The starting design was a helical minibinder of 63 residues, set against a flavodoxin-like domain-containing protein from Aliidiomarina.

Target sequence: MVIDILVGTTSGNTEFLADMLHEELKQRGHSVRFHDNPQLNDLPTNDGFWLICVATHGAGEVADSMLDLNDQLQQQQPSLKGVQGAILSVGDSSYDTFCQAGKDIEHVVVGLGVHLISPRFDIDMMTSSDPEQSAVNWLQSWASKLGS

Starting binder: NEELKEKIKEESEENLENLRQFREYEDDPEAFEAFTGGEYSREEYREQFREFFRLLREYFKQY

Here is the predicted structure of the unmutated complex.
């Protein structure tokens, strides 16, 4: 299956988690495209799988590398019916805006027709002892649902 | 501790650039060897990213 990993990171932590998922999906035999600054024009919008990995910036906004995609989705309002996806969200529970970017992106893509094959997974940087393993375990909980 | 915050920000930006080069060289072992000076395997280099992010989490838990 072709999987597009879409990264929204500021400090690189979320991109490192996405890189761990990238490796796992390749080992499972999937064809994986990695977008460290995703653009809507580079993505399939009629089919495919979007693996969204996004951090919340301190004011509750999507992290820097996903600002373009977020704006493009809201401005263009494409139909994403036929697209499947999953969302990994990274935040800091000491802020009121904890994982707000993940919630906002979820609302946008589901509203445009994306079918999420798993609930959004939130990683709290303040409480997680092994976020890399947690992300991989999360992927493993739904990866068997992916087609070939 | 503004000086420490600034250093953490600079190191985070540098580590992000290194992670992207690490991924770019996944299928190019000669480029990876040149990038690291032959000092690390891919797994050893990945562990440096894991350690960096672990230390960052411990810092924020204390302060």
């Amino acid at each position: 299956m072709v999987i597009d990993i879409l990264v929204g990171t500021t400090s690189g932590n979320t991109e490192f988690l996405a890189d761990m998922l990238h490796e796992e999906l390749k080992q499972r035999g999937h064809s994986v495209r990695f977008h460290d600054n995703p653009q809507l024009n580079d993505l399939p919008t009629n089919d495919g799988f979007w693996l969204i990995c996004v951090a919340t910036h301190g004011a509750g906004e999507v992290a820097d590398s996903m600002l373009d995609l977020n704006d493009q989705l809201q401005q263009q309002q494409p139909s994403l019916k036929g697209v499947q996806g999953a969302i990994l969200s990274v935040g800091d529970s000491s802020y009121d805006t904890f994982c707000q970017a993940g919630k906002d992106i979820e609302h946008v893509v589901v509203g445009l027709g994306v079918h999420l094959i798993s609930p959004r997974f939130d990683i709290d940087m303040m409480t997680s002892s092994d976020p890399e393993q947690s992300a991989v375990n999360w992927l493993q909980s739904w990866a068997s649902k992916l087609g070939s | 501790n503004e000086e420490l915050k600034e250093k953490i920000k600079e190191e985070s930006e540098e580590n992000l650039e290194n992670l992207r080069q690490f991924r770019e060289y996944e299928d190019d072992p000669e480029a990876f060897e040149a990038f690291t000076g032959g000092e690390y395997s891919r797994e050893e280099y990945r562990e440096q990213f894991r350690e960096f992010f672990r230390l960052l989490r411990e810092y924020f838990k204390q302060y």

The binder's first and third helices faced the target. Its Leu19, Phe49 and Phe53 gathered around target Phe16, while its arginines at 20, 23, 46, 50 and 57 paired with acidic target side chains. All structures and binding effects here were computed, and would need confirming by experiment. Each variant carried one or two swaps in the parent, meaning the best binder up to that point.

The Leu19Tyr and Phe49Asp variant was predicted to be roughly neutral for affinity. Tyr19 added a hydrogen bond to target Asp19, and Asp49 still lay against target Phe16, but binder Leu16 lost its packing. Gains and losses may have cancelled, and the parent stayed.

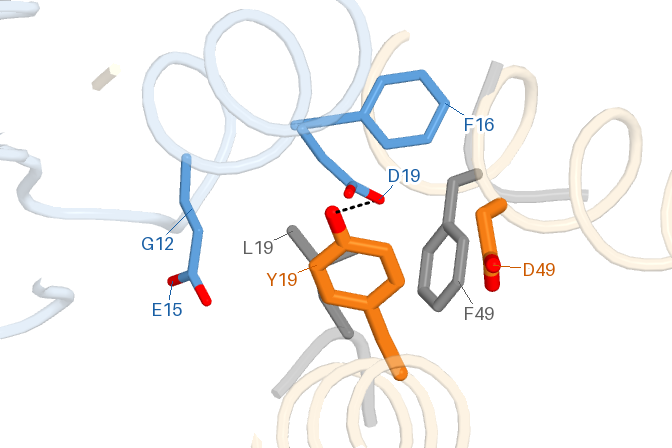
Leu19Tyr and Phe49Asp near target Glu15, Phe16 and Asp19, with old side chains gray, new ones orange and target residues blue. Each close-up shows one of several predicted models, with close polar atoms joined by dashes; the text goes by what most predictions agree on, which may be fewer bonds.

Carrying Glu26Arg and Arg57Tyr, the binder formed a far stronger modelled interaction than the parent did. In a shifted pose, position 26 exchanged its salt bridge to target Lys26 for bridges to target Asp19 and Glu23 and a hydrogen bond to His22. Position 57 gave up target Glu132 and hydrogen-bonded to target Asp92 and the Met126 backbone. This comparison could not divide the credit, and both swaps entered the new parent.

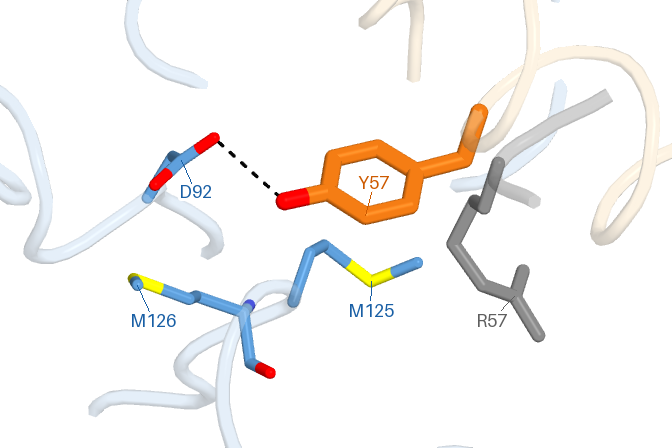
Arg57Tyr near target Asp92, Met125 and Met126, with the old binder laid onto the new pose.

Following Arg50Tyr, the target was predicted to be bound far worse than by the parent. Arg50 had rested on target Phe16 and bridged to Asp130 and Glu132. The variant could not be placed reliably, perhaps because a neutral ring cannot balance that acidic pair.

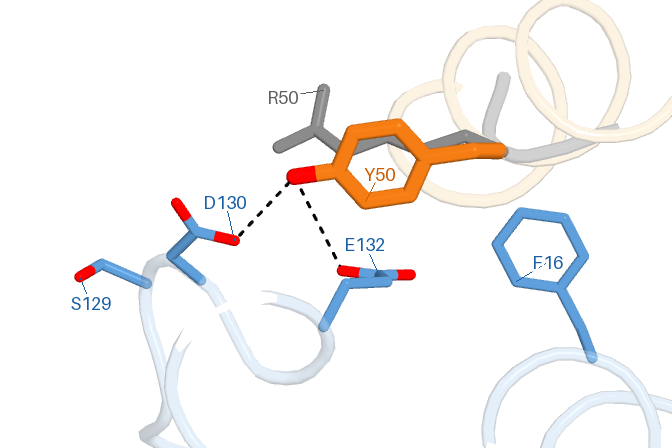
Arg50Tyr beside target Phe16, Asp130 and Glu132.

Arg23Phe was a large computed regression from the parent. Arg23 had formed salt bridges with target Glu15 and Asp36 while touching Phe34. No dependable binding mode emerged, suggesting that hydrophobic bulk could not replace the charge.

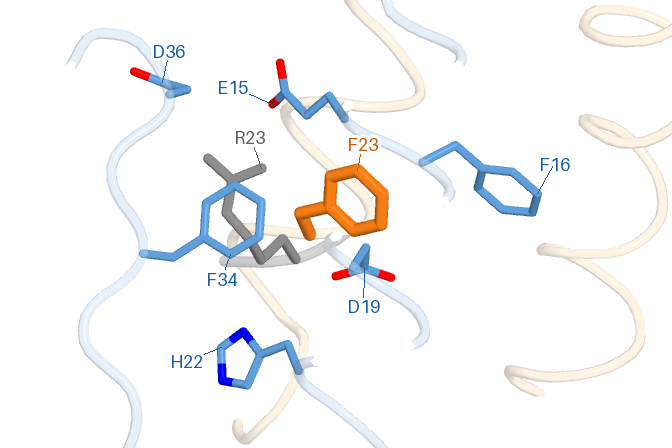
Arg23Phe, overlaid on the parent's pose, near target Glu15, Phe34 and Asp36.

Against the parent, Asp27Glu with Arg54Lys was predicted to leave a far poorer binder. Asp27 had paired with target Lys26, and Arg54 with target Glu132. Both charges were conserved, yet the complex became uncertain, so side-chain geometry may have mattered at either position.

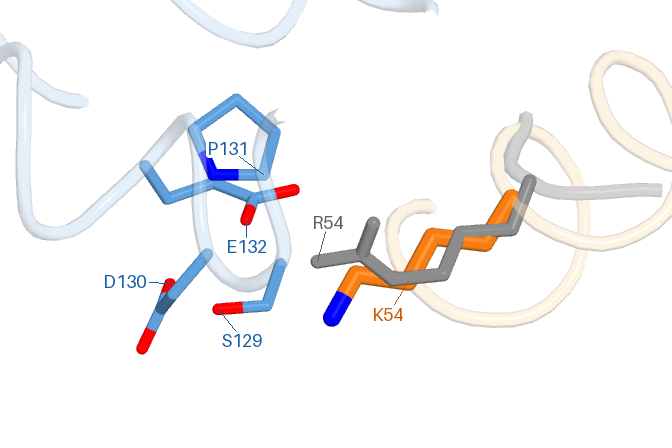
Arg54Lys beside target Pro131 and Glu132.

Introducing Phe53Met gave much looser predicted binding. The ring had covered target Gly12, Asn13 and Phe16. The variant found no convincing fit, possibly because a flexible chain lacks that broad, flat surface.

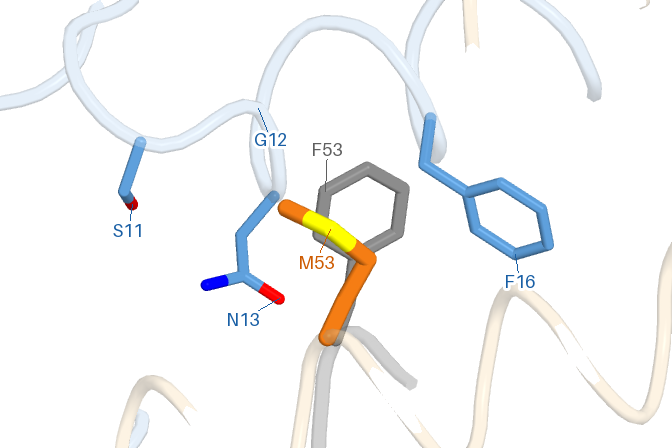
Phe53Met near target Gly12, Asn13 and Phe16.

The Arg20Glu variant sharply reduced computed affinity. Arg20 had bridged to target Glu15 and Asp36, which would probably repel a glutamate, though there was no trustworthy structure to show it.

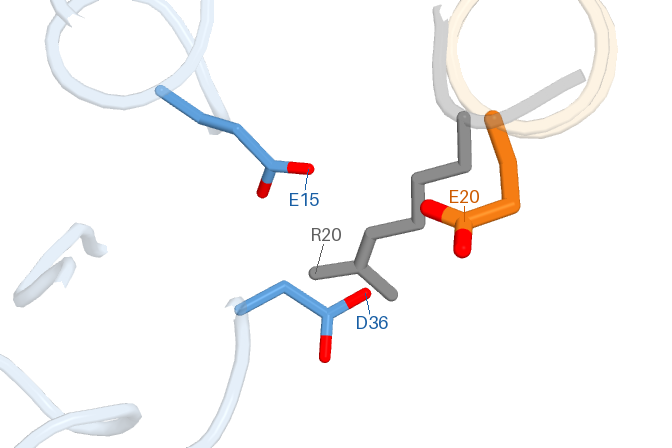
Arg20Glu, overlaid on the parent's pose, near target Glu15 and Asp36.

With Arg23Val, the modelled interaction was far weaker than the parent's. As with phenylalanine, the binder's placement was unresolved. Large and small hydrophobic replacements had fared alike, pointing to a need for the salt bridges to target Glu15 and Asp36.

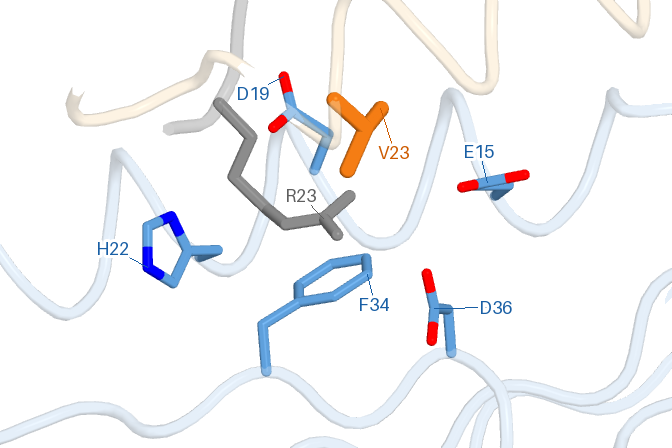
Arg23Val near target Glu15, Phe34 and Asp36.

After Arg46Asp, the target was expected to be held far less well. Arg46 had leaned on target Phe16, and the variant had no reliable pose. Aspartate plausibly lacked the reach while bringing negative charge toward an acidic surface.

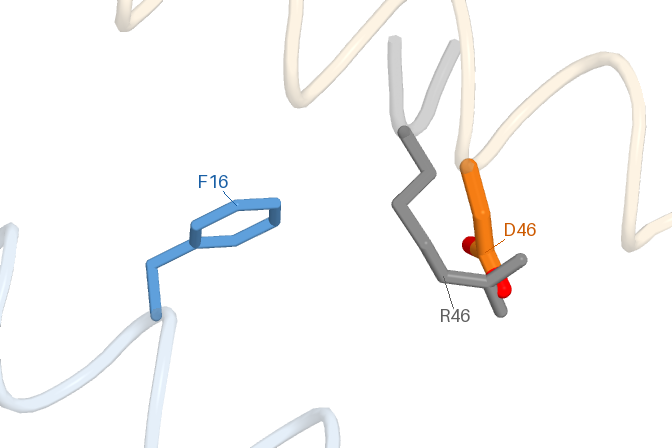
Arg46Asp, overlaid on the parent's pose, beside target Phe16.

Leu56Phe brought essentially no predicted change from the parent. Leucine had only grazed target Ser11. Phenylalanine packed against it, but binder Gln62 lost its own packing there, and the swap was not kept.

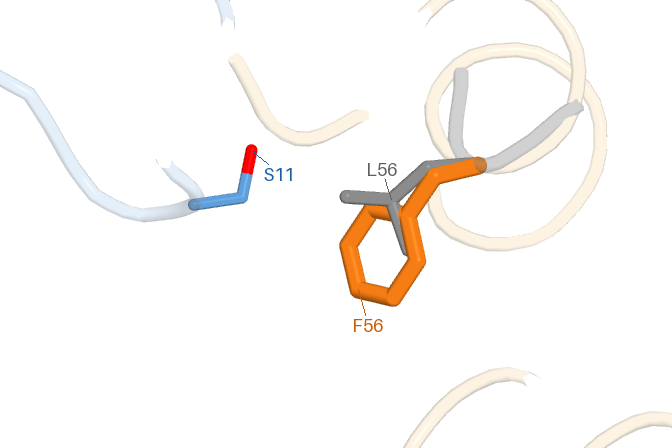
Leu56Phe beside target Ser11.

Leu16Val with Leu56Arg was predicted to make a much poorer binder. Both leucines had been marginal contacts. Val16 made no lasting contact, while Arg56 hydrogen-bonded to the backbone of target Ser11. The pose moved and binder Leu19 came off target Glu15 and Phe16, a likely cost that could not be assigned to either swap alone.

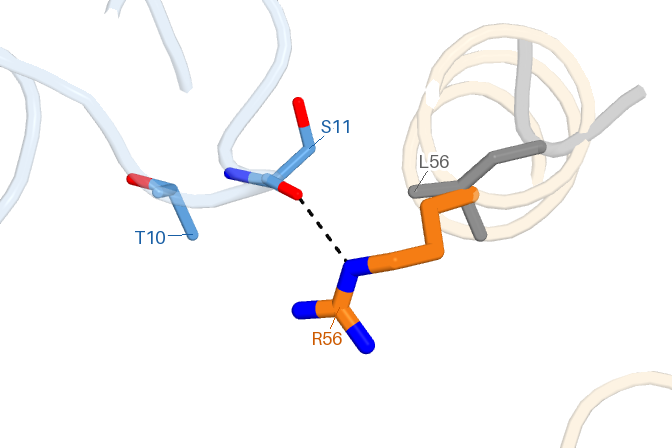
Leu56Arg beside target Thr10 and Ser11.

Introducing Gln62Glu gave tighter predicted binding. Glutamine and glutamate both packed against target Ser11 and hydrogen-bonded to it, so the contacts did not explain the gain. This variant became the parent.

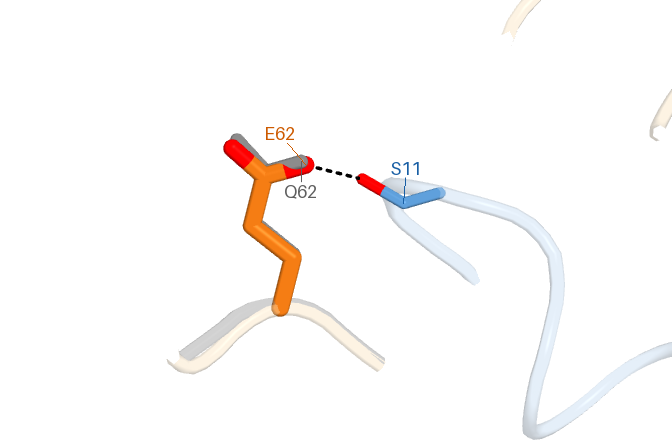
Gln62Glu beside target Ser11.

The Tyr57Arg variant, restoring the original residue, lowered predicted affinity. Arginine reached target Asn13 and Glu132 but surrendered tyrosine's hydrogen bonds to target Asp92 and Met126, and binder Arg54 lost its own bridge to Glu132. This single reversal indicated that Tyr57 contributed in its own right.

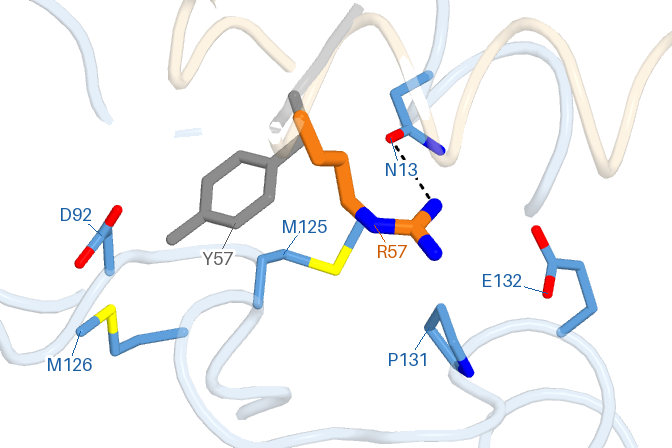
Tyr57Arg among target Asn13, Asp92, Met126 and Glu132.

Carrying Arg26Glu, also a reversal, the binder formed a weaker computed interaction than the parent did. Glutamate regained target Lys26 but lost the bridges to target Asp19 and Glu23. Despite the lysine, this patch apparently preferred a positive partner.

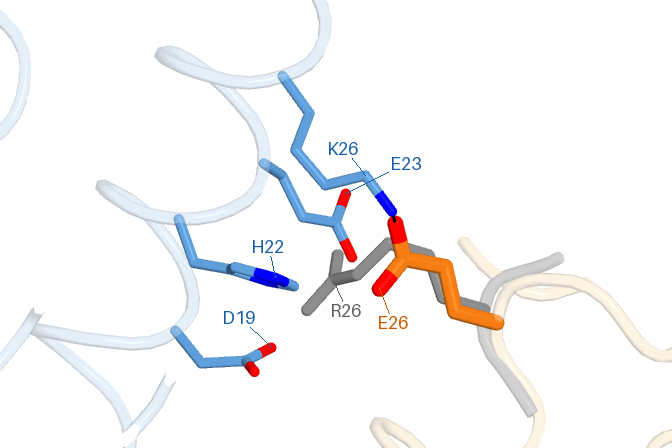
Arg26Glu near target Asp19, His22, Glu23 and Lys26.

Following Arg42Lys, the target was predicted to be bound about as well as before. Arg42 had made no consistent contact, whereas lysine bridged to target Glu23. Binder Arg23 meanwhile traded target Asp36 for Asp19, so the charge pairs seemed mostly to rearrange. The parent was retained.

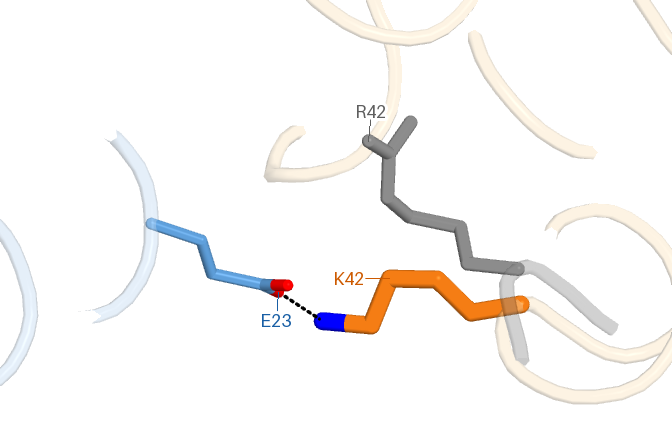
Arg42Lys beside target Glu23.

Arg23Tyr with Tyr57Asn was a steep predicted regression. Tyr23 lay against target Glu15 and Asp19 without arginine's salt bridges. The shorter Asn57 bonded to the backbone of target Met125 but no longer met Asp92 or Met126. Either loss could have contributed.

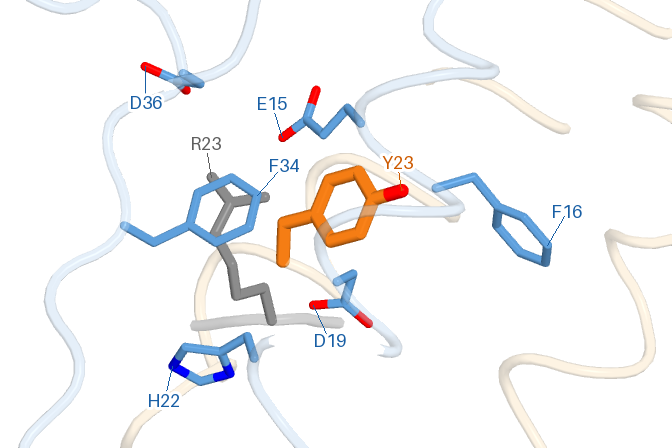
Arg23Tyr near target Glu15, Asp19 and Asp36.

Against the parent, Arg50Glu was predicted to leave a poorer binder. Packing against target Phe16 survived, but the bridges to target Asp130 and Glu132 gave way to neighbouring like charges. Together with the tyrosine variant, this suggested that position 50 needed positive charge as well as bulk.

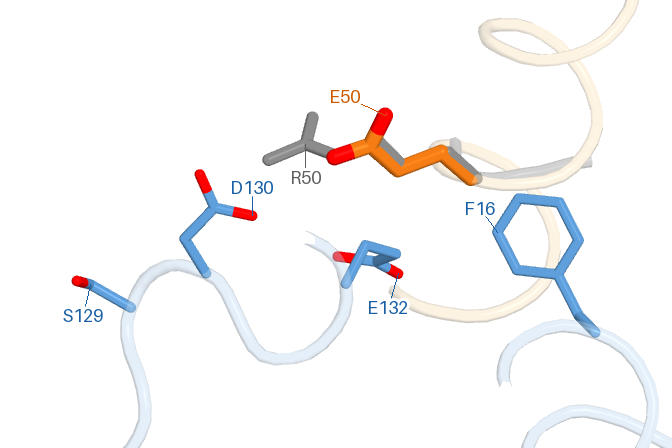
Arg50Glu beside target Phe16, Asp130 and Glu132.

Introducing Gln48Met and Tyr57Arg gave far looser modelled binding. Arg57 again forfeited the hydrogen bonds to target Asp92 and Met126. Neither residue at 48 engaged the target steadily, leaving it unclear why the pair fared worse than Tyr57Arg alone, although here Arg57 also lacked its bridge to target Glu132.

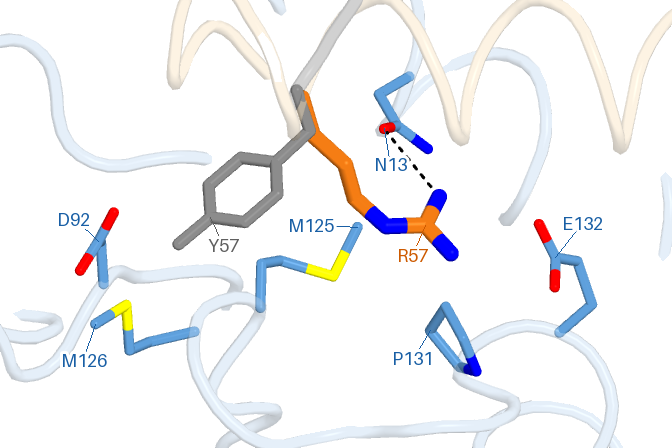
Tyr57Arg among target Asn13, Asp92, Met125 and Pro131.

The Phe53Leu variant greatly reduced predicted affinity. Leucine still touched target Gly12, Asn13 and Phe16 and added a backbone hydrogen bond to Asn13, while binder Arg26 lost its bridge to target Glu23. As methionine had also fared badly, the aromatic ring's shape probably mattered more than simply touching the same neighbours.

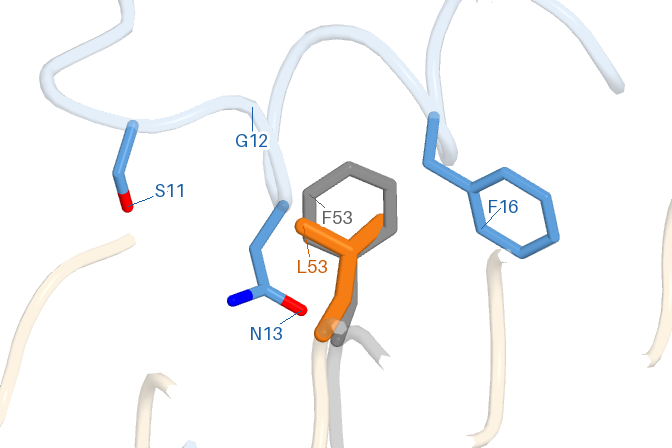
Phe53Leu near target Gly12, Asn13 and Phe16.

The best design overall carried Glu26Arg, Arg57Tyr and Gln62Glu. It was predicted to bind far better than the starting design, with a confidently modelled interface.

Final binder: NEELKEKIKEESEENLENLRQFREYRDDPEAFEAFTGGEYSREEYREQFREFFRLLYEYFKEY

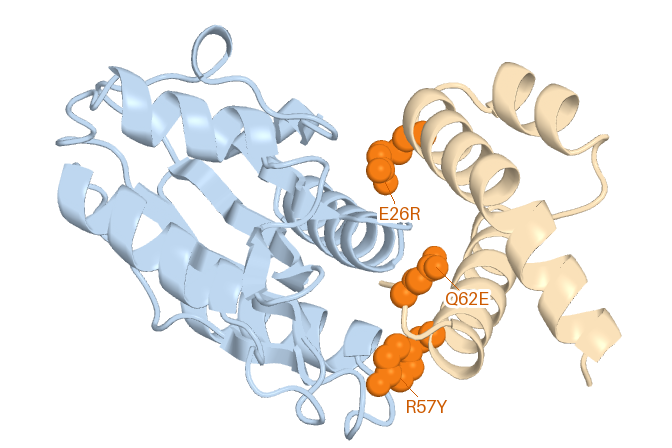
The final complex, with the target pale blue, the binder pale orange and the side chains changed from the start as orange spheres.

The predictions favored a binder that met this acidic surface with long, positive side chains. Binder Arg20 and Arg23 served target Glu15 and Asp36, binder Arg26 served target Asp19 and Glu23, and binder Arg50 served target Asp130 and Glu132. Around target Phe16, they favored an aromatic Phe53 on the binder, accompanied by Leu19 and Arg46.

Toward the binder's end, the preferred residues were tyrosine at 57, offering packing and hydrogen bonds to target Asp92 and Met126, and glutamate at 62 beside target Ser11. Binder Tyr63 nestled against target Ala55, Val90 and Gly91, but its importance was never tested by a swap.

The predictions argued against removing or reversing the key positive charges, replacing the rings at 53 and 57, or assuming that charge-conserving swaps were safe. They also gave little reason to chase an extra contact at 19, 42 or 56, where each addition came with losses elsewhere and no computed gain.